# Side-chain swaps in a minibinder against a NifU-domain protein

The target is a bacterial NIF system FeS cluster assembly NifU N-terminal domain-containing protein.

Target sequence: MDENDEVKRFQRELQEQILEDLRRTYSPAAIEHWQNPRNFRRLEDPDGHARVKGACGDTMEMFLKVRDDRIAECAFQTDGCGTTIICGSAATELAAGKSFLEALGAVSASEILRVLGGLPESGVHCAQLAAETLRRALADYQYHKQAPWGKKYRKP

Starting binder: GPFLFSYKHLNPEEQRRFLRRARELLVKEGIRIAARVPGLTDEEAEAAVYRHVKRGIDELPDEELVDLLKDNPEKLAEARRRMRRIAEEVAR

Computed backbone of the complex, before any changes:
Amino acid sequence: MDENDEVKRFQRELQEQILEDLRRTYSPAAIEHWQNPRNFRRLEDPDGHARVKGACGDTMEMFLKVRDDRIAECAFQTDGCGTTIICGSAATELAAGKSFLEALGAVSASEILRVLGGLPESGVHCAQLAAETLRRALADYQYHKQAPWGKKYRKP
Amino acid sequence: GPFLFSYKHLNPEEQRRFLRRARELLVKEGIRIAARVPGLTDEEAEAAVYRHVKRGIDELPDEELVDLLKDNPEKLAEARRRMRRIAEEVAR
Repeated sequence: MDENDEVKRFQRELQEQILEDLRRTYSPAAIEHWQNPRNFRRLEDPDGHARVKGACGDTMEMFLKVRDDRIAECAFQTDGCGTTIICGSAATELAAGKSFLEALGAVSASEILRVLGGLPESGVHCAQLAAETLRRALADYQYHKQAPWGKKYRKP
Repeated sequence: GPFLFSYKHLNPEEQRRFLRRARELLVKEGIRIAARVPGLTDEEAEAAVYRHVKRGIDELPDEELVDLLKDNPEKLAEARRRMRRIAEEVAR
């Protein structure tokens, strides 16, 4: 076995140890989101957008693409920690495919926590931030749907 | 990489616990390396690591340990080669 293979084996051992430690605190669902965050990107030309700064100082952005009054894509960005990332991941996954009204009802802080199998008390505010950011992105969509020209500057 | 993403998102207590275990894994890795050196029994390999390698691992500052462990295979390969050299000196 060459030196590079031994180094990679050791690096996998380290990763396995981190995962073992995480399992003491986090559910399998939360760890899965941690390893594979969904929708963690920007979208160009969103139909709805919001940026919210939470009480902890984390900022979350959400981007909606809407087709036939359903969320065709929902994406997020954040400068937050791992719990903020997994909350954005869960929130956007819950929102995808839903109508405006379905998303308002389905993507709450309590539903985000349920999907993630719970979080430590210190992570509850991250679920609140994700839910709030989604609600504001949905409101932004509704506003621009009704009055798309209200805020555009127009030159003669 | 996967290691740096997971580690930096741990809270300080989780990070401290992980680094303690990482030092233990490095000692275990040193024993695996020493056990492959001709002229050492398994018991001698373990003793050599505890006597000549463990202190260096334990005294490595946390920030240098993180740098060694992040997705940088060359630094880890160099550390492995150094452990082997130490075991070879003990065997002669």

All structures and binding effects below are computed predictions, plausible but unmeasured.

## Round 1: Phe5 to Val, His9 to Asn, Glu29 to Gln, Leu76 to Ile

Together, these four swaps underperform the starting binder in silico, so it remains the working design. In the binder's opening loop, the smaller Val5 loses target Pro37, while Asn9 keeps target Trp34 but trades Ile85 for a backbone hydrogen bond with Gly82. Neutral Gln29, in binder helix 1, gives up a salt bridge to target Arg9. Ile76, in helix 4, still meets target Val7 and Phe10. No single swap can be blamed.

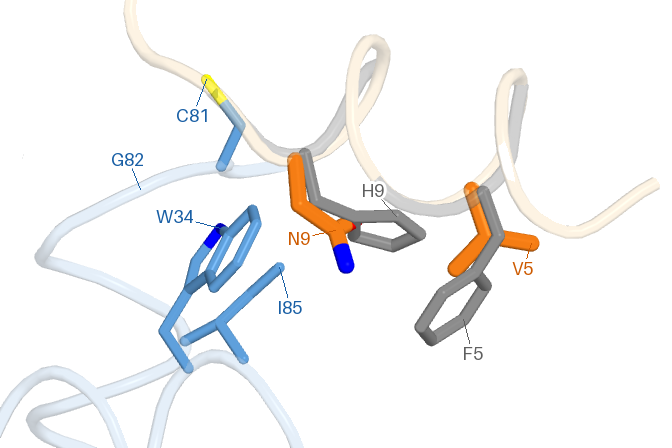
His9 to Asn and Phe5 to Val near target Trp34, Gly82 and Ile85, with the old binder overlaid on the new pose (old side chains gray, new orange, target residues blue). Each close-up shows one of several predicted models, with close polar atoms joined by dashes; only those that persist from model to model count as bonds in the text.

## Round 2: Glu14 to Tyr

Tyrosine at position 14 of helix 1 underperforms the working design in silico. Where glutamate only grazes target Tyr26, the ring lies against target Leu22, Thr25 and Tyr26 and hydrogen-bonds to Thr25. However, binder Ser6 loses target Gln15 and Ile18, and binder His9 loses target Trp34, suggesting that the added bulk displaces the loop.

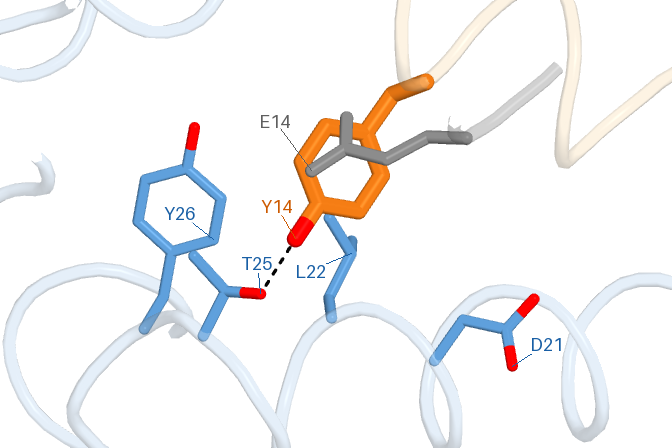
Glu14 to Tyr beside target Leu22, Thr25 and Tyr26.

## Round 3: Phe3 to Gly, Phe5 to Tyr, Arg32 to Ala, Leu76 to Glu

This combination underperforms severely in silico and yields no reliable binding geometry, so explanations rest on the old contacts. Gly3 lacks the ring that meets target Ile18, Tyr5 adds a hydroxyl near target Pro37, and Ala32 cannot pair with target Glu13. Glu76 brings a probably costly charge to the hydrophobic target residues Val7 and Phe10.

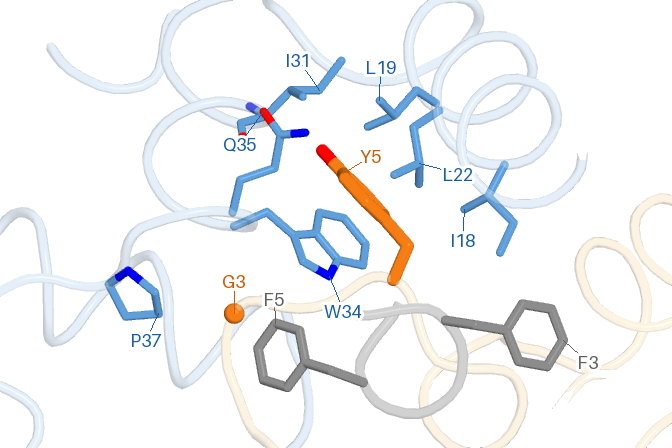
Phe5 to Tyr and Phe3 to Gly, overlaid on the earlier pose near target Ile18 and Pro37.

## Round 4: Tyr7 to Trp, Arg21 to His, Glu29 to Tyr, Arg32 to His

In silico, the working design outperforms this variant. In helix 1, His21 retains a hydrogen bond to target Asp21 in place of a salt bridge, Tyr29 exchanges a bridge to target Arg9 for a hydrogen bond to Glu13, and His32 loses its bridge to target Glu13. The pose shifts, and loop residue Trp7 finds no lasting partner. Hydrogen bonds may be poor substitutes for these charge pairs.

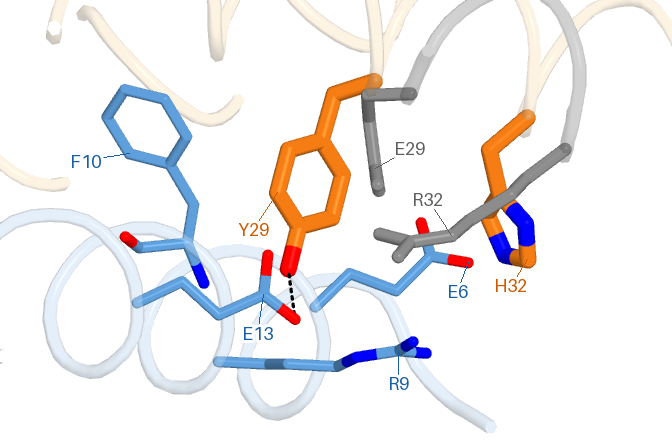
Glu29 to Tyr and Arg32 to His facing target Glu6, Arg9, Phe10 and Glu13.

## Round 5: Leu25 to Val, Arg32 to Gly

The pair underperforms by a wide margin in silico, and the binder cannot be placed with confidence. Valine shortens a side chain that rests on target Phe10, and glycine removes the bridge to target Glu13. Both also favor helices less, which may weaken helix 1.

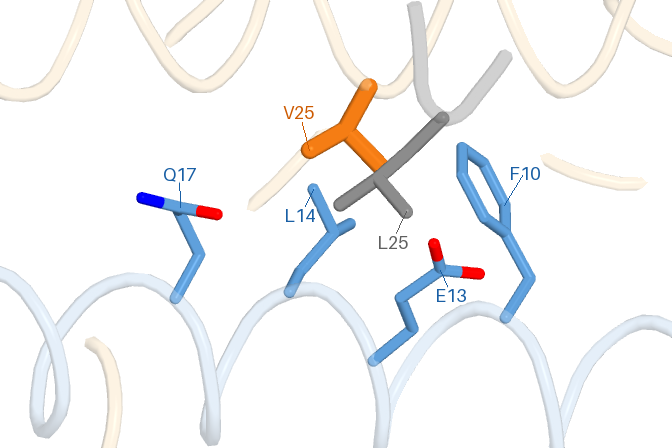
Leu25 to Val near target Phe10, Glu13 and Leu14.

## Round 6: Leu26 to His, Arg81 to Ala

With these two swaps, the binder underperforms in silico. His26 keeps target Phe10 and adds Leu14, but sets a polar ring against hydrophobic side chains. In helix 4, Ala81 loses the salt bridge to target Glu3, although binder Arg80 takes it up. Either swap could account for the decline.

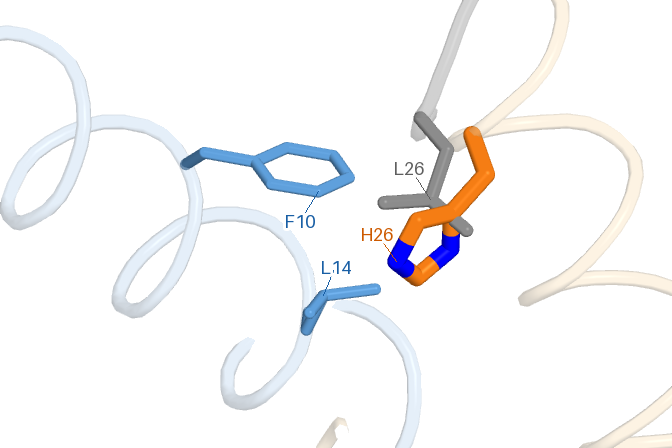
Leu26 to His against target Phe10 and Leu14.

## Round 7: Arg21 to Tyr, Leu26 to Ile, Arg80 to Tyr, Arg81 to His

This set greatly underperforms in silico, leaving the pose uncertain. It removes arginines facing target Asp21, Glu6 and Glu3, while Ile26 alters the branching beside target Phe10. Losing so much positive charge opposite an acidic helix is a plausible cause.

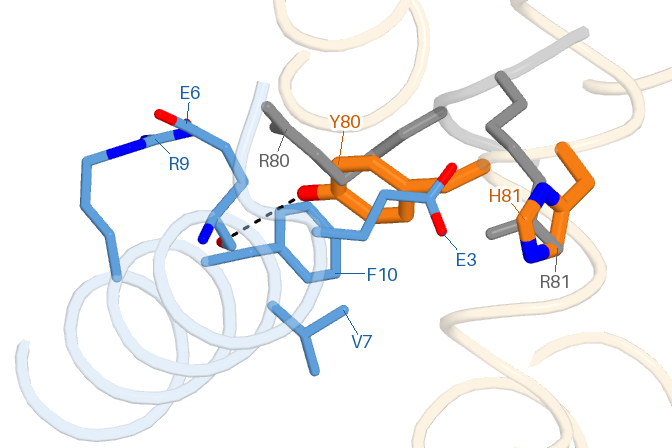
Arg80 to Tyr and Arg81 to His near target Glu3, Glu6 and Arg9.

## Round 8: Leu69 to Val

Valine at position 69, in helix 3, outperforms leucine in silico and enters the working design. Leucine touches target Leu14, whereas valine touches Phe10 as well. Binder Glu14 now engages target Leu22 and Tyr26, and binder Arg21 reaches target Ile18, which binder Phe3 and Ser6 release. The smaller hydrophobic side chain may let the helices settle more closely.

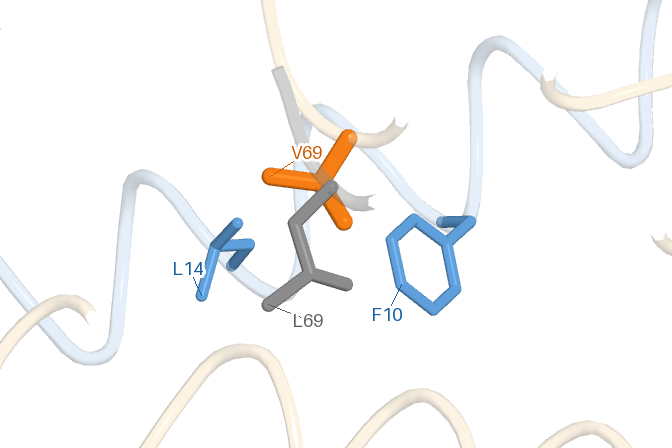
Leu69 to Val beside target Phe10 and Leu14.

## Round 9: Phe5 to Met, Glu14 to Lys, Glu29 to Lys, Arg32 to Ala

Against the new working design, this variant underperforms sharply in silico, with no dependable pose. Met5 replaces a ring that now sits among target Gln15, Leu19, Leu22 and Trp34. The lysines reverse the charges that engage target Tyr26 and Arg9, and Ala32 cannot bridge to target Glu13. Disrupted polar pairing probably contributes.

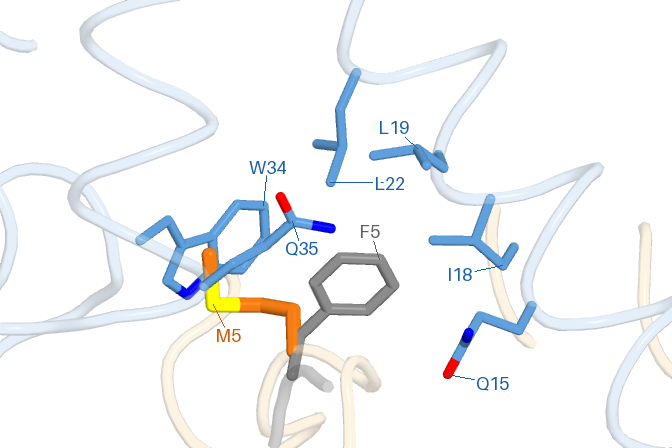
Phe5 to Met, overlaid on the earlier pose among target Gln15, Leu19, Leu22 and Trp34.

## Round 10: Arg80 to Val

This lone swap in helix 4 underperforms in silico. Arginine lies against target Glu6, which valine scarcely reaches. Its length and charge apparently outweigh any repulsion from nearby target Arg9.

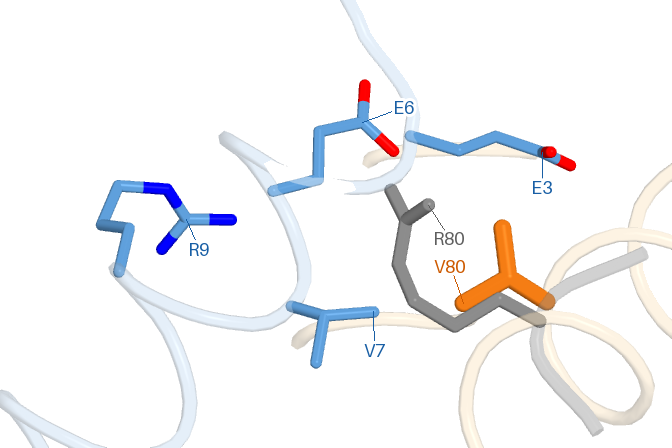
Arg80 to Val opposite target Glu6 and Arg9.

## Round 11: Leu4 to Pro, Phe5 to Ile

The two loop swaps outperform the working design in silico, and both are kept. Pro4 gives up leucine's contact with target Gln35, which passes to binder Phe3. Ile5 preserves the packing against target Leu19, Leu22 and Trp34 and adds a backbone hydrogen bond to Gln15. Proline may stiffen the loop while isoleucine fits the hydrophobic patch, but their effects cannot be separated.

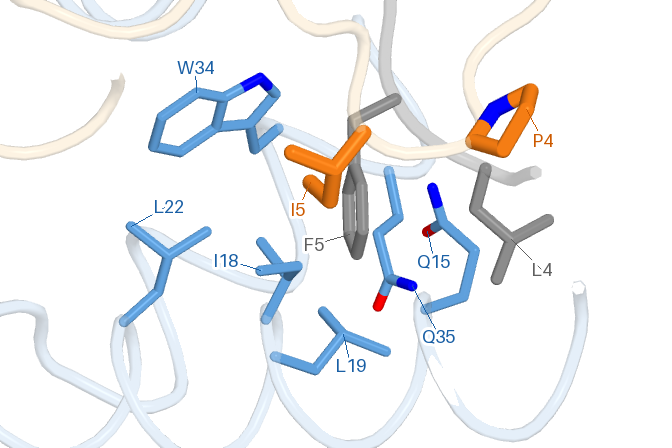
Phe5 to Ile and Leu4 to Pro near target Gln15, Leu19, Trp34 and Gln35.

## Round 12: Leu25 to Pro, Leu26 to Gln, Arg32 to Glu, Arg80 to Ile

In silico, these swaps underperform drastically, and no trustworthy complex emerges. Both leucines cover target Phe10; proline probably distorts helix 1, and glutamine makes the contact polar. Glu32 would repel target Glu13, and Ile80 removes the charge beside target Glu6.

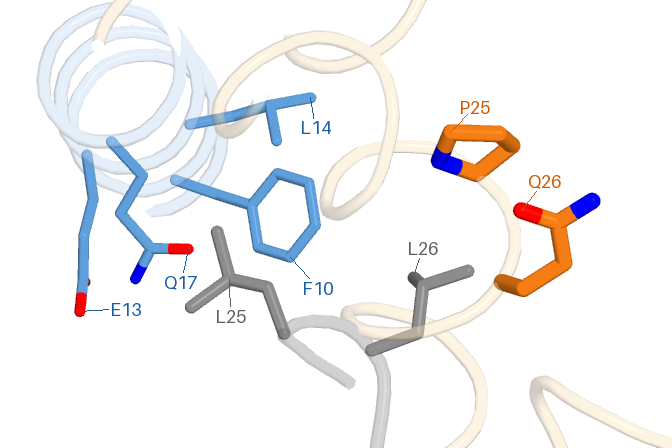
Leu25 to Pro and Leu26 to Gln, overlaid on the earlier pose by target Phe10 and Leu14.

## Round 13: Phe3 to Met, Leu10 to Met, Ala35 to Arg, Asp58 to Glu

The variant roughly matches the working design in silico and is not adopted. Met3 gains a backbone hydrogen bond with target Gln35, but loop residue Met10 loses target Leu22 and Trp34, and binder Ile5 loses target Gln15 and Leu19. Gains and losses may cancel. Binder positions 35 (helix 1) and 58 (helix 2) make no consistent contact before or after.

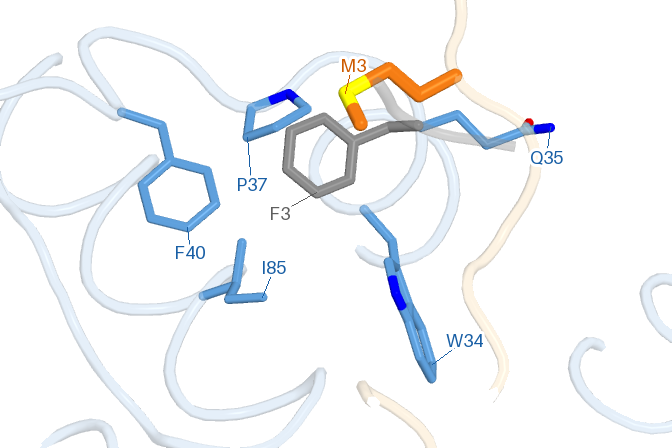
Phe3 to Met near target Trp34, Gln35 and Pro37.

## Round 14: Lys70 to Asn

Asparagine performs on a par with lysine in silico, so lysine stays. Both merely brush target Gln11 and Gln15, suggesting that this helix 3 position is peripheral.

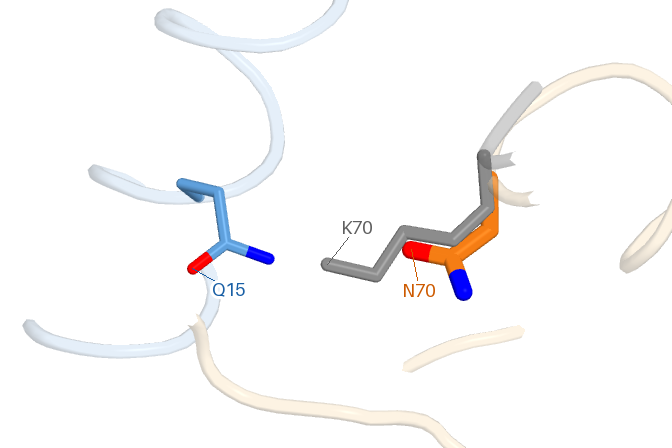
Lys70 to Asn near target Gln15.

## Round 15: Phe3 to Met, Phe18 to Tyr, Leu26 to Met, Ala77 to Arg

This combination outperforms the working design in silico and replaces it. Met3 keeps target Gln35 and Pro37 and adds the backbone bond to Gln35. In helix 1, Tyr18 retains target Ile18 but loses Leu14, while Met26 maintains hydrophobic contact with target Phe10. In helix 4, alanine meets only target Glu3, whereas Arg77 also reaches target Val7 and hydrogen-bonds to Asn4. A long cation plausibly suits this acidic region, though no variant isolates it.

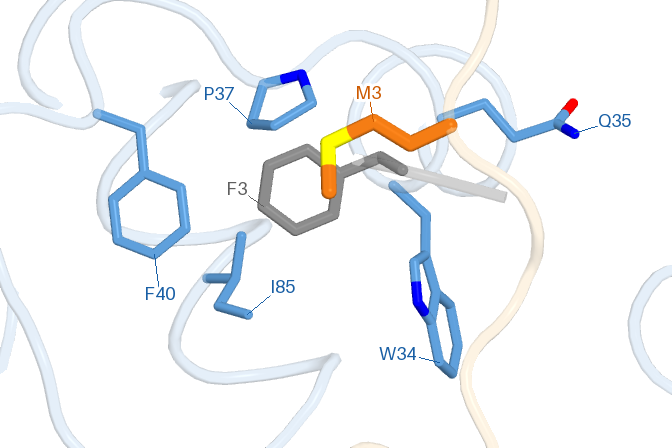
Phe3 to Met beside target Gln35 and Pro37.

## Round 16: Met3 to Ala, Tyr18 to Val

The doubly shortened variant underperforms in silico and is set aside. Ala3 keeps backbone bonding to target Gln35 but no longer packs against it or Pro37. Val18 still touches target Ile18, yet binder Arg21, Ala22 and Lys28 lose target Ile18, Leu14 and Glu13, respectively. Bulk at one or both positions seems to help.

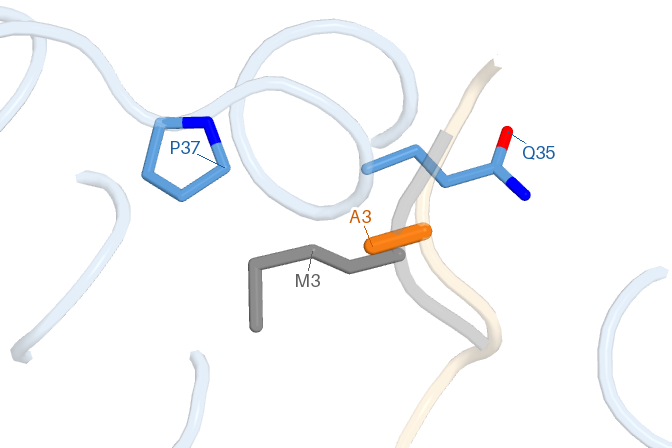
Met3 to Ala beside target Gln35 and Pro37.

## The final design and what the target favors

The best design comes from round 15 and far outperforms the start in silico. It carries Phe3 to Met, Leu4 to Pro, Phe5 to Ile, Phe18 to Tyr, Leu26 to Met, Leu69 to Val and Ala77 to Arg.

Final sequence: GPMPISYKHLNPEEQRRYLRRARELMVKEGIRIAARVPGLTDEEAEAAVYRHVKRGIDELPDEELVDLVKDNPEKLREARRRMRRIAEEVAR

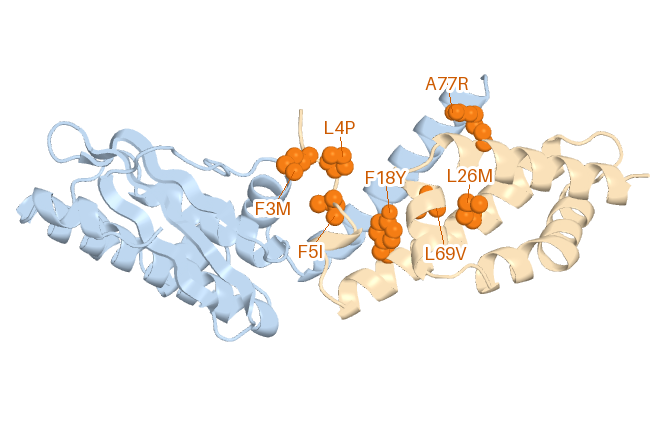
The final complex, with the target pale blue, the binder pale orange and side chains that differ from the start as orange spheres.

The predictions favor a hydrophobic center, with binder Leu25, Met26, a compact Val69 and Leu76 covering target Val7, Phe10 and Leu14, and an aromatic residue at binder position 18 against target Ile18. In the binder's loop, they favor Met3 on target Gln35 and Pro37, followed by Pro4, with aliphatic Ile5 and Leu10 on target Leu22 and Trp34.

Around this center, they favor complementary polar groups: binder Glu14 for target Tyr26, binder Glu29 for target Arg9, and long positive side chains at binder positions 21, 28, 32, 77, 80 and 81 for target Asp21, Glu13, Glu6 and Glu3.

Predicted binding suffers in variants that remove or reverse these charges, put polar residues in place of the leucines around target Phe10, set a tyrosine at binder position 14, or bring glycine or proline into helix 1. Of these preferences, only those at positions 14, 69 and 80 rest on single swaps; the others are inferred from combined swaps and modelled contacts.